Student: The target is an ArsR family transcriptional regulator from Micromonospora, possibly just one domain of it.

Target sequence: MPDLDLAFAALGDPVRRALVTRLAHGDATVGELAEPFDLTPQAISHHVGVLRRCGLVEQRREGTRRPCRLRADQLALIGTWIDEQRRAWNDRLDALDAHLTDEKGGR

Starting binder: HIITFLEFLSKVNPDNLAAAVVIFLESVAFLMDLKKEYNEKLKEIKEIKNDDDLSDEEKEEKFEEILIEVRSMKKKLKDMHEENQKEMKELLQ

The two are predicted to dock like this:
């Protein structure tokens, strides 16, 4: 099971979302991941490390290469969290609407 | 019928995985932006309530402006959900 709190925090970063999107198209080394970004390979390696620690990415040795792979099964498990958040945000916005309607009425 | 993200990501064909991941990640980004906008409105409301230089009428006008923005956020959330449902149905057949 992925750590859902860590996984969601990791996906809050747009660079990490772009890395996940790239890995959904196929495995890649850190060097290959770095090519389309205006970032150092060290910065990309750090982002990959965050994604590995939360369980969304794995890395294995293939001879001299260390390709990264997306754990798509782990993304599905955090999909439950997205479904819950959408409902919760509907509730929060409804509550704020109601509060502001009362303030408009001079209360 | 409503398709959940859990169902969607569990059932999508491997050939469509990249497209499915994009839909999922766009939803994450949208929720992050919504949270930021919501917190900004909470801060604005608090500032209006504590502004002793504003008349009650001036406060009411400012609250009405924020209410319009909150209702815009509600519409954006609804529209995002509807677009997601359409895209998910297309990818799942």
């Amino acid at each position: 099971m992925p750590d859902l709190d860590l996984a969601f925090a990791a996906l809050g970063d747009p660079v990490r979302r772009a890395l996940v999107t790239r890995l959904a198209h196929g495995d890649a080394t850190v060097g290959e991941l770095a090519e389309p970004f205006d970032l150092t390979p060290q910065a990309i390696s750090h982002h990959v490390g965050v994604l590995r620690r939360c369980g969304l990415v794995e890395q294995r040795r293939e001879g001299t290469r260390r390709p990264c792979r997306l754990r798509a099964d782990q993304l599905a498990l955090i999909g439950t969290w997205i479904d819950e958040q959408r409902r919760a945000w509907n509730d929060r916005l409804d509550a704020l609407d109601a509060h502001l309607t009362d303030e408009k009425g001079g209360r | 019928h409503i398709i959940t993200f859990l169902e969607f990501l569990s059932k999508v064909n491997p050939d469509n995985l990249a497209a499915a991941v994009v839909i999922f990640l766009e939803s994450v980004a949208f929720l992050m932006d919504l949270k930021k906008e919501y917190n900004e409105k909470l801060k604005e409301i608090k500032e209006i309530k504590n502004d002793d230089d504003l008349s009650d009428e001036e406060k009411e006008e400012k609250f009405e402006e924020i209410l319009i923005e909150v209702r815009s956020m509600k519409k954006k959330l609804k529209d995002m959900h509807e677009e997601n449902q359409k895209e998910m149905k297309e990818l799942l057949q």

Tutor: None of these binders has been made or tested, so every structure and binding effect is a prediction.

Student: The first round is L6Q/F24D/I45M in the binder. L6 only grazes the target, F24 lies against target L11, L75, I78 and I82, and I45 meets L96 and L100. What happens?

Tutor: Predicted binding is about unchanged, so the starting design remains the parent. Q6 stays peripheral and M45 keeps both leucines. D24 makes only glancing contact, and binder K49 loses its hydrogen bond and salt bridge. The contacts don't explain why this costs so little.

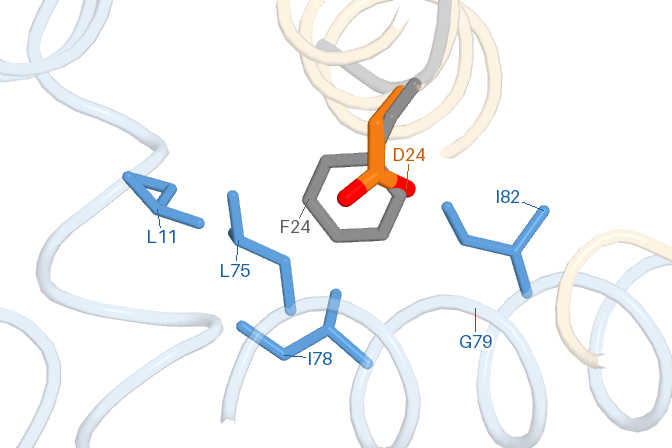
F24D beside target L11, L75, I78 and I82, with the old side chain gray, the new one orange and target residues blue. In every panel, a dashed line is a polar contact in that particular model; only those that persist from model to model count as bonds in the text.

Student: What about L6P/A18P/K35E? L6 skims the target around G79, A18 rests on its A24 and H25, and K35 on W89.

Tutor: The modelled interaction gets stronger, and this becomes the parent. P6 settles against target G79 and T80, while P18 and E35 keep their predecessors' partners. Proline's compact ring may suit these shallow surfaces and stiffen the backbone, though no substitution can be credited alone.

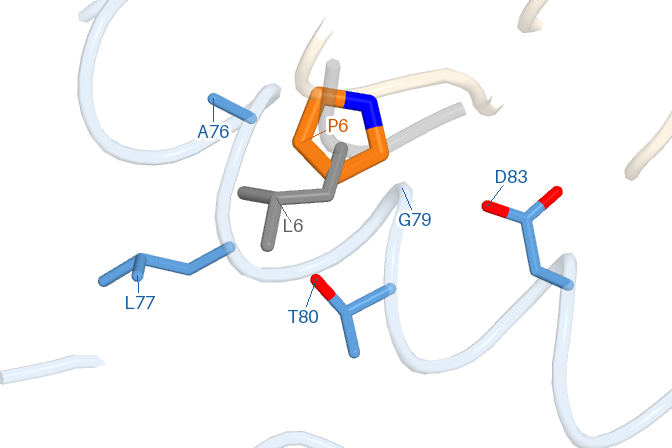
L6P with target A76, L77, G79, T80 and D83.

Student: Next is M32N/E60K/F63M. M32 touches target F8 and G12, E60 touches K104, and F63 lies on L100 and E103.

Tutor: It comes out behind in the prediction and is dropped. N32 has no lasting contact, and K60 and M63 only brush their old partners. A short, polar asparagine probably covers target F8 poorly, but contact thins at all three positions.

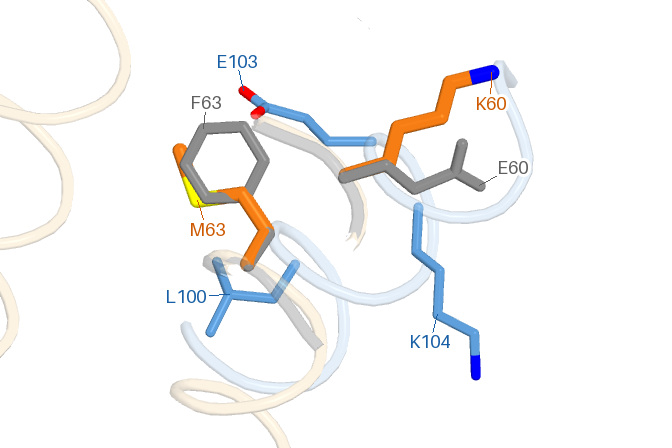
F63M/E60K near target L100, E103 and K104, with the old binder laid onto the new pose.

Student: And A29V/F63L/E64Q? A29 sits against target R17, F63 against L100 and E103, and E64 forms a salt bridge with K104.

Tutor: Computed binding goes up, and all three carry forward. V29 stays on R17, Q64 hydrogen-bonds to K104, and binder R71 gains a hydrogen bond to target T101. Valine may cover more of the arginine's hydrocarbon stem. L63 hardly reaches L100, so a ring there seems dispensable.

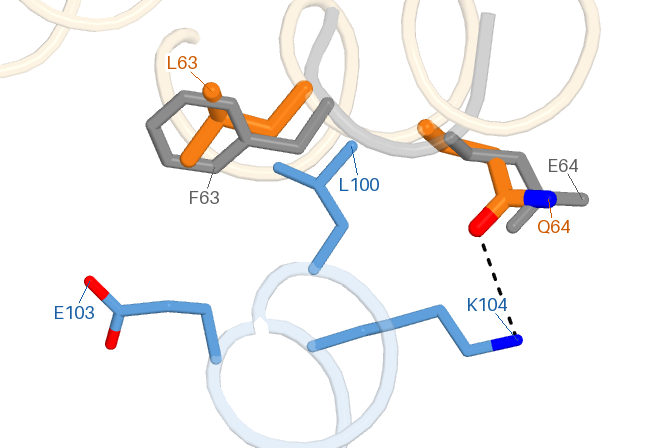
F63L/E64Q with target L100, E103 and K104.

Student: How does S27A/Q85M fare? S27 is just within reach of target I82, and binder Q85 has no regular partner.

Tutor: The prediction hardly moves, and the parent stays. A27 now nestles against I82, while M85 remains free of the target. One small nonpolar contact is probably too little to matter.

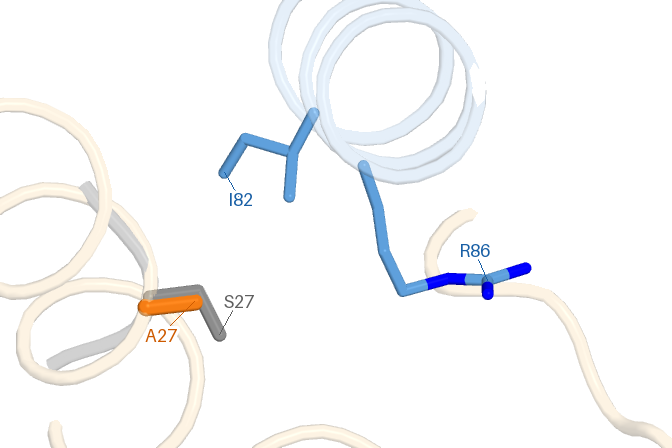
S27A beside target I82 and R86.

Student: Then F24L/L31F. F24 covers target L11, L75, I78 and I82, and L31 leans on I82.

Tutor: This pair is predicted to improve binding and gives the new parent. L24 keeps only I78, but F31 spreads across target W81, Q85, R86 and W89. The ring probably earns more between those tryptophans than it did at 24, though neither substitution is tried alone.

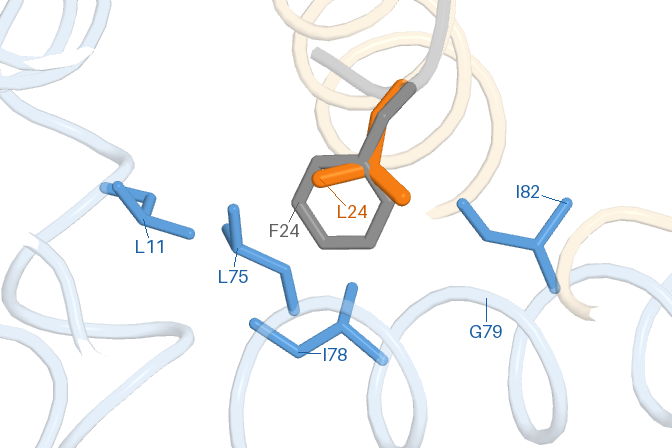
F24L with target L11, L75, I78, G79 and I82.

Student: What does S10K/E60K do? S10 has no steady partner, and in this parent E60 makes a salt bridge with target R107.

Tutor: Computed binding holds level, so neither is kept. K10 finds nothing, and K60 only skirts the target's tail. An exposed salt bridge to a loop that is probably mobile may be worth little.

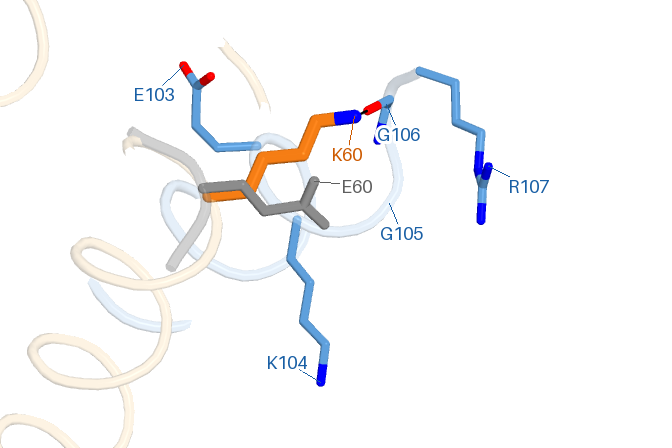
E60K beside target residues E103 through R107.

Student: Now L25H/Y38D/K74R. L25 contacts target L11, R17 and V20, and Y38 contacts W89, L93 and L96. K74 lies on L93 and pairs with D94 and D97.

Tutor: By the model, this design is far less likely to bind, and it is discarded. H25 shifts to target L4 and F8, hydrogen-bonding to D5, while binder P18 and V21 leave target A24. D38 gives up both leucines and forms a salt bridge with R92. R74 preserves its salt bridges. A polar histidine may unseat the packing around 25, with lost coverage at 38 possibly adding to the cost.

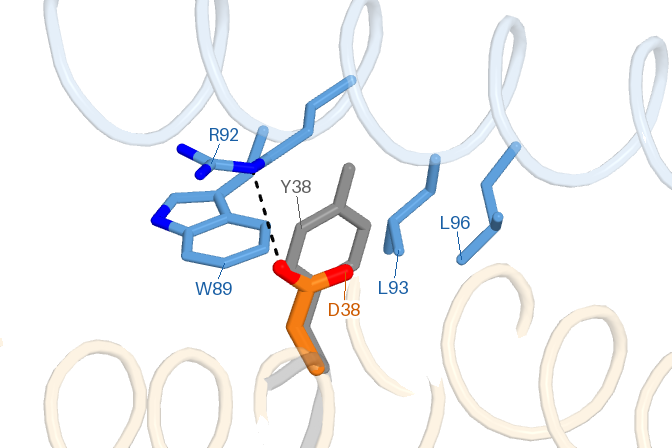
Y38D with target W89, R92, L93 and L96, the old binder laid onto the new pose.

Student: What of F5M/E60K/E83K? F5 rests on target G79, I82 and D83, with a backbone hydrogen bond to D83. E60 pairs with R107, and binder E83 has no stable contact.

Tutor: There is no real change in the prediction, and the parent stands. M5 keeps everything F5 had, while neither lysine engages the target. A backbone bond can survive a side-chain swap, and methionine seems to supply enough nonpolar surface.

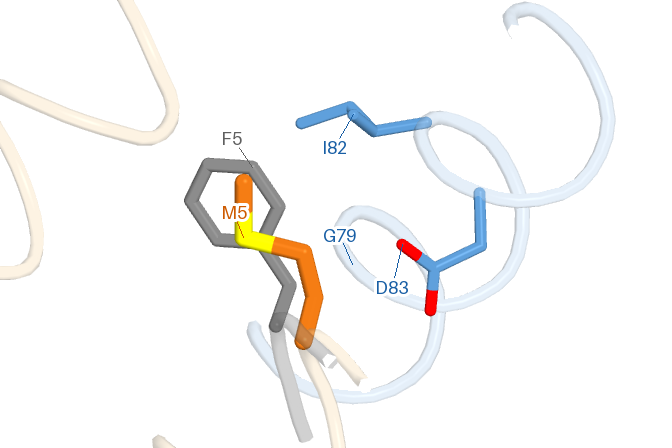
F5M against target G79, I82 and D83.

Student: Consider P18S/Y38I/I45A. P18 sits on target A24 and H25, Y38 on W89, L93 and L96, and I45 on L100.

Tutor: The modelled interaction gets weaker, so the parent is retained. S18 hydrogen-bonds to H25 but leaves A24, I38 keeps all three partners, and A45 no longer reaches L100. Lost nonpolar contact at 18 and 45 plausibly outweighs the new bond.

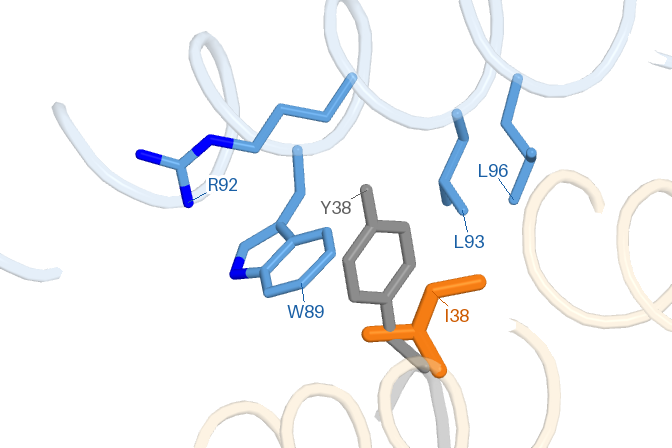
Y38I with target W89, R92, L93 and L96.

Student: And L9R/F31Y/E35L? L9 touches target L75, F31 spans W81, Q85, R86 and W89, and E35 touches W89.

Tutor: Computed binding goes down, and these are set aside. R9 leaves L75 and only grazes A72. Y31 trades R86 for I82, and L35 stays on W89. Replacing a leucine pairing with a charge may be costly, as may tyrosine's added hydroxyl.

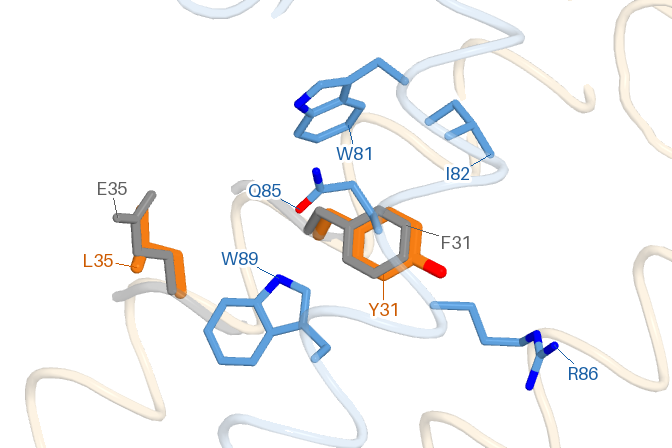
F31Y/E35L with target W81, I82, Q85, R86 and W89.

Student: How about E37A/E60K/L92N? Of these, only E60 holds onto the target, through R107.

Tutor: It ties with the parent in the prediction and isn't adopted. A37 and N92 stay clear of the target, and K60 just brushes K104. Again the R107 salt bridge looks expendable.

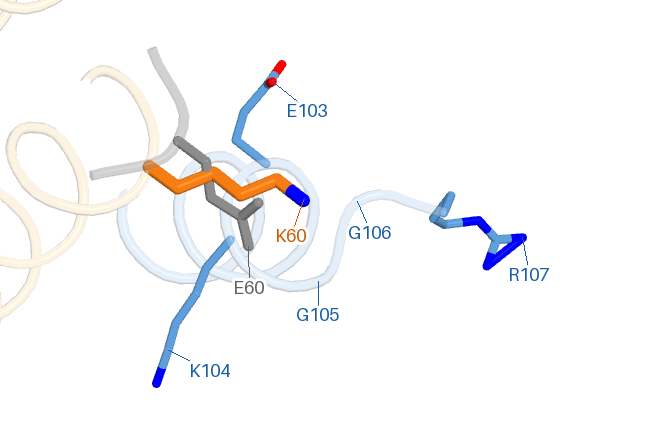
E60K near target E103, K104 and R107.

Student: Next comes F5W/Y38D/V70Y. F5 lies on target G79, I82 and D83, Y38 on W89, L93 and L96, and V70 on L96 and D97.

Tutor: Modelled binding stays about the same, leaving the parent in place. W5 keeps the old contacts. D38 again abandons the leucines and pairs with R92, but Y70 now covers L93, L96 and L100, perhaps compensating. So Y38D need not be ruinous, which puts more suspicion on L25H in the earlier round.

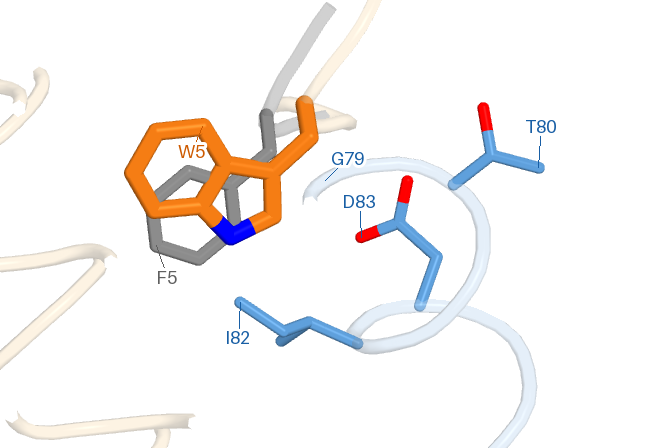
F5W with target G79, T80, I82 and D83.

Student: What about V29L/L34V/Y38F? V29 meets target R17, L34 meets W89, and Y38 meets W89, L93 and L96.

Tutor: The model sees little difference, and nothing carries forward. All those contacts persist, and F38 adds R92. These sites seem to accept similar nonpolar shapes, with no need for the hydroxyl at 38.

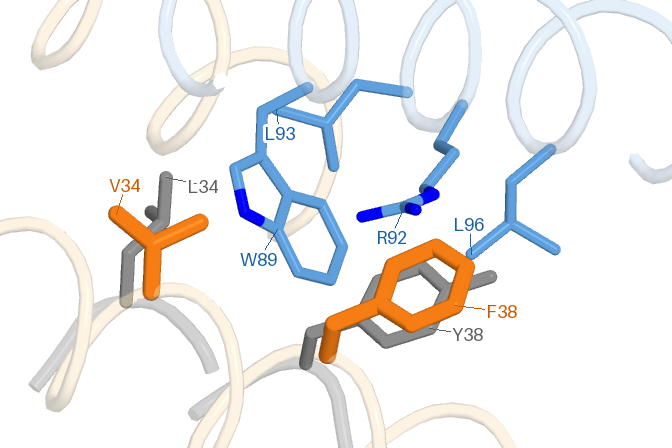
Y38F/L34V beside target W89, R92, L93 and L96.

Student: Then F5M/E35K/D56E. F5 contacts target G79, I82 and D83, E35 contacts W89, and D56 has no consistent partner.

Tutor: Predicted binding neither rises nor falls appreciably, so the parent stays. M5 and K35 retain those contacts, and E56 makes none. Either charge fits at 35, probably because the side chain's carbon stem does the packing. That suggests the earlier gain owed more to the prolines than to K35E.

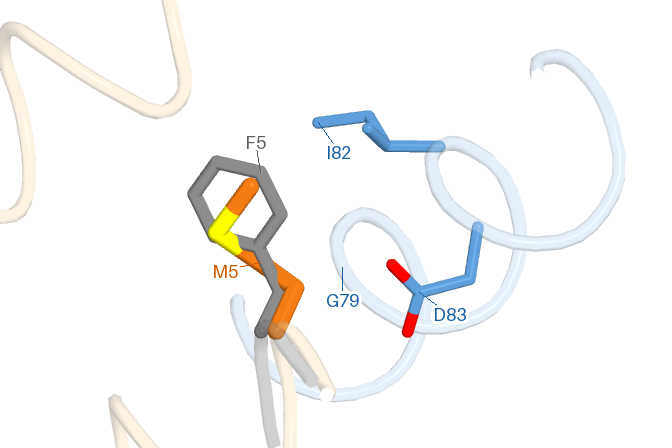
F5M beside target G79, I82 and D83.

Student: What happens with P18E/F31Y/K59Q? P18 rests on target A24 and H25, F31 on W81, Q85, R86 and W89, and K59 is away from the interface.

Tutor: These are predicted to impair binding severely and are dropped. E18 moves to a salt bridge with target R17 and a backbone hydrogen bond to T21, while binder L25 loses target R17 and V20. Y31 leaves W81 and hydrogen-bonds to the backbone of R86, and Q59 stays out of contact. The new polar bonds may come at the price of nonpolar packing, though the blame can't be divided between 18 and 31.

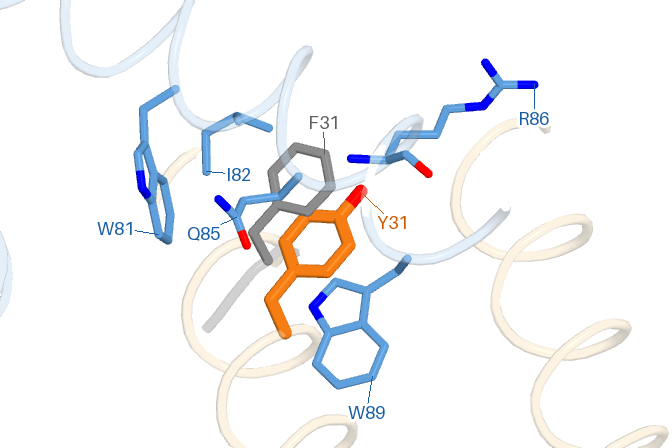
F31Y with target W81, I82, Q85, R86 and W89.

Student: And L17M/P18W/K74F? L17 touches target A24, P18 touches A24 and H25, and K74 lies on L93 with salt bridges to D94 and D97.

Tutor: The design falls behind in the prediction and isn't kept. M17 scarcely reaches A24, while W18 keeps both partners. F74 lies against L93 and the two aspartates but cannot balance their charge, a likely cost. Losing the proline may also matter.

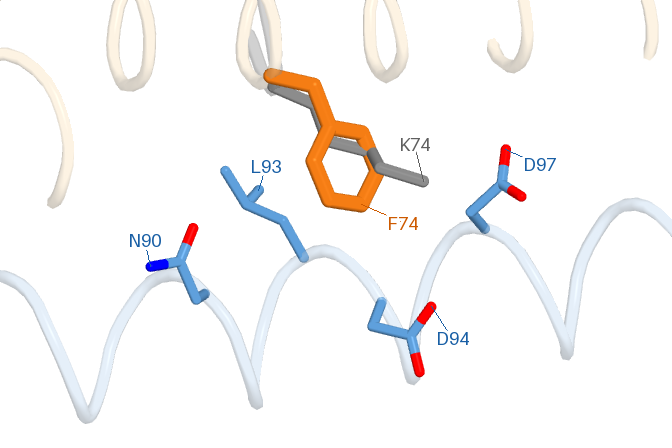
K74F with target N90, L93, D94 and D97.

Student: Which design is best overall?

Tutor: The parent formed by L6P/A18P/K35E, A29V/F63L/E64Q and F24L/L31F. It comes out far ahead of the start in the prediction, and its interface is modelled with confidence.

Final binder: HIITFPEFLSKVNPDNLPAAVVILLESVVFFMDLEKEYNEKLKEIKEIKNDDDLSDEEKEEKLQEILIEVRSMKKKLKDMHEENQKEMKELLQ

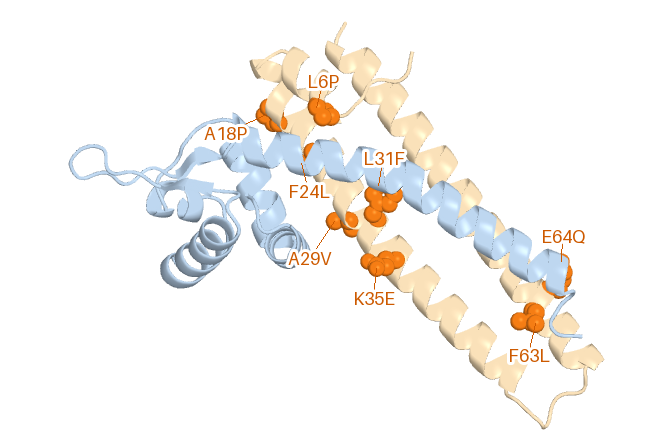
The whole final complex, with the target pale blue, the binder pale orange and side chains that differ from the start as orange spheres.

Student: So what does this target want from a binder?

Tutor: The predictions favor broad nonpolar coverage of its helices, though grouped substitutions make single preferences tentative. In the binder, that means phenylalanine at 31 between target W81 and W89, leucine at 25 against L11, R17 and V20, and prolines at 6 and 18 on the shallow surfaces at G79 and A24. Position 5 accepts phenylalanine, methionine or tryptophan over target I82, and leucine suffices at 24. Binder L9, Y38 and I45 cover target L75, L93, L96 and L100, although a tyrosine at 70 may take over some of that work. A positive side chain at 74 suits target D94 and D97, whereas charge at 35 and 60 seems to matter little.

The substitutions to avoid, by the model, are histidine at 25, tyrosine at 31, replacing the proline at 18, removing the charge at 74, and putting short or polar side chains at 9, 32 or 45. Each appears only in rounds where computed binding falls, and new polar bonds repeatedly fail to make up for lost packing.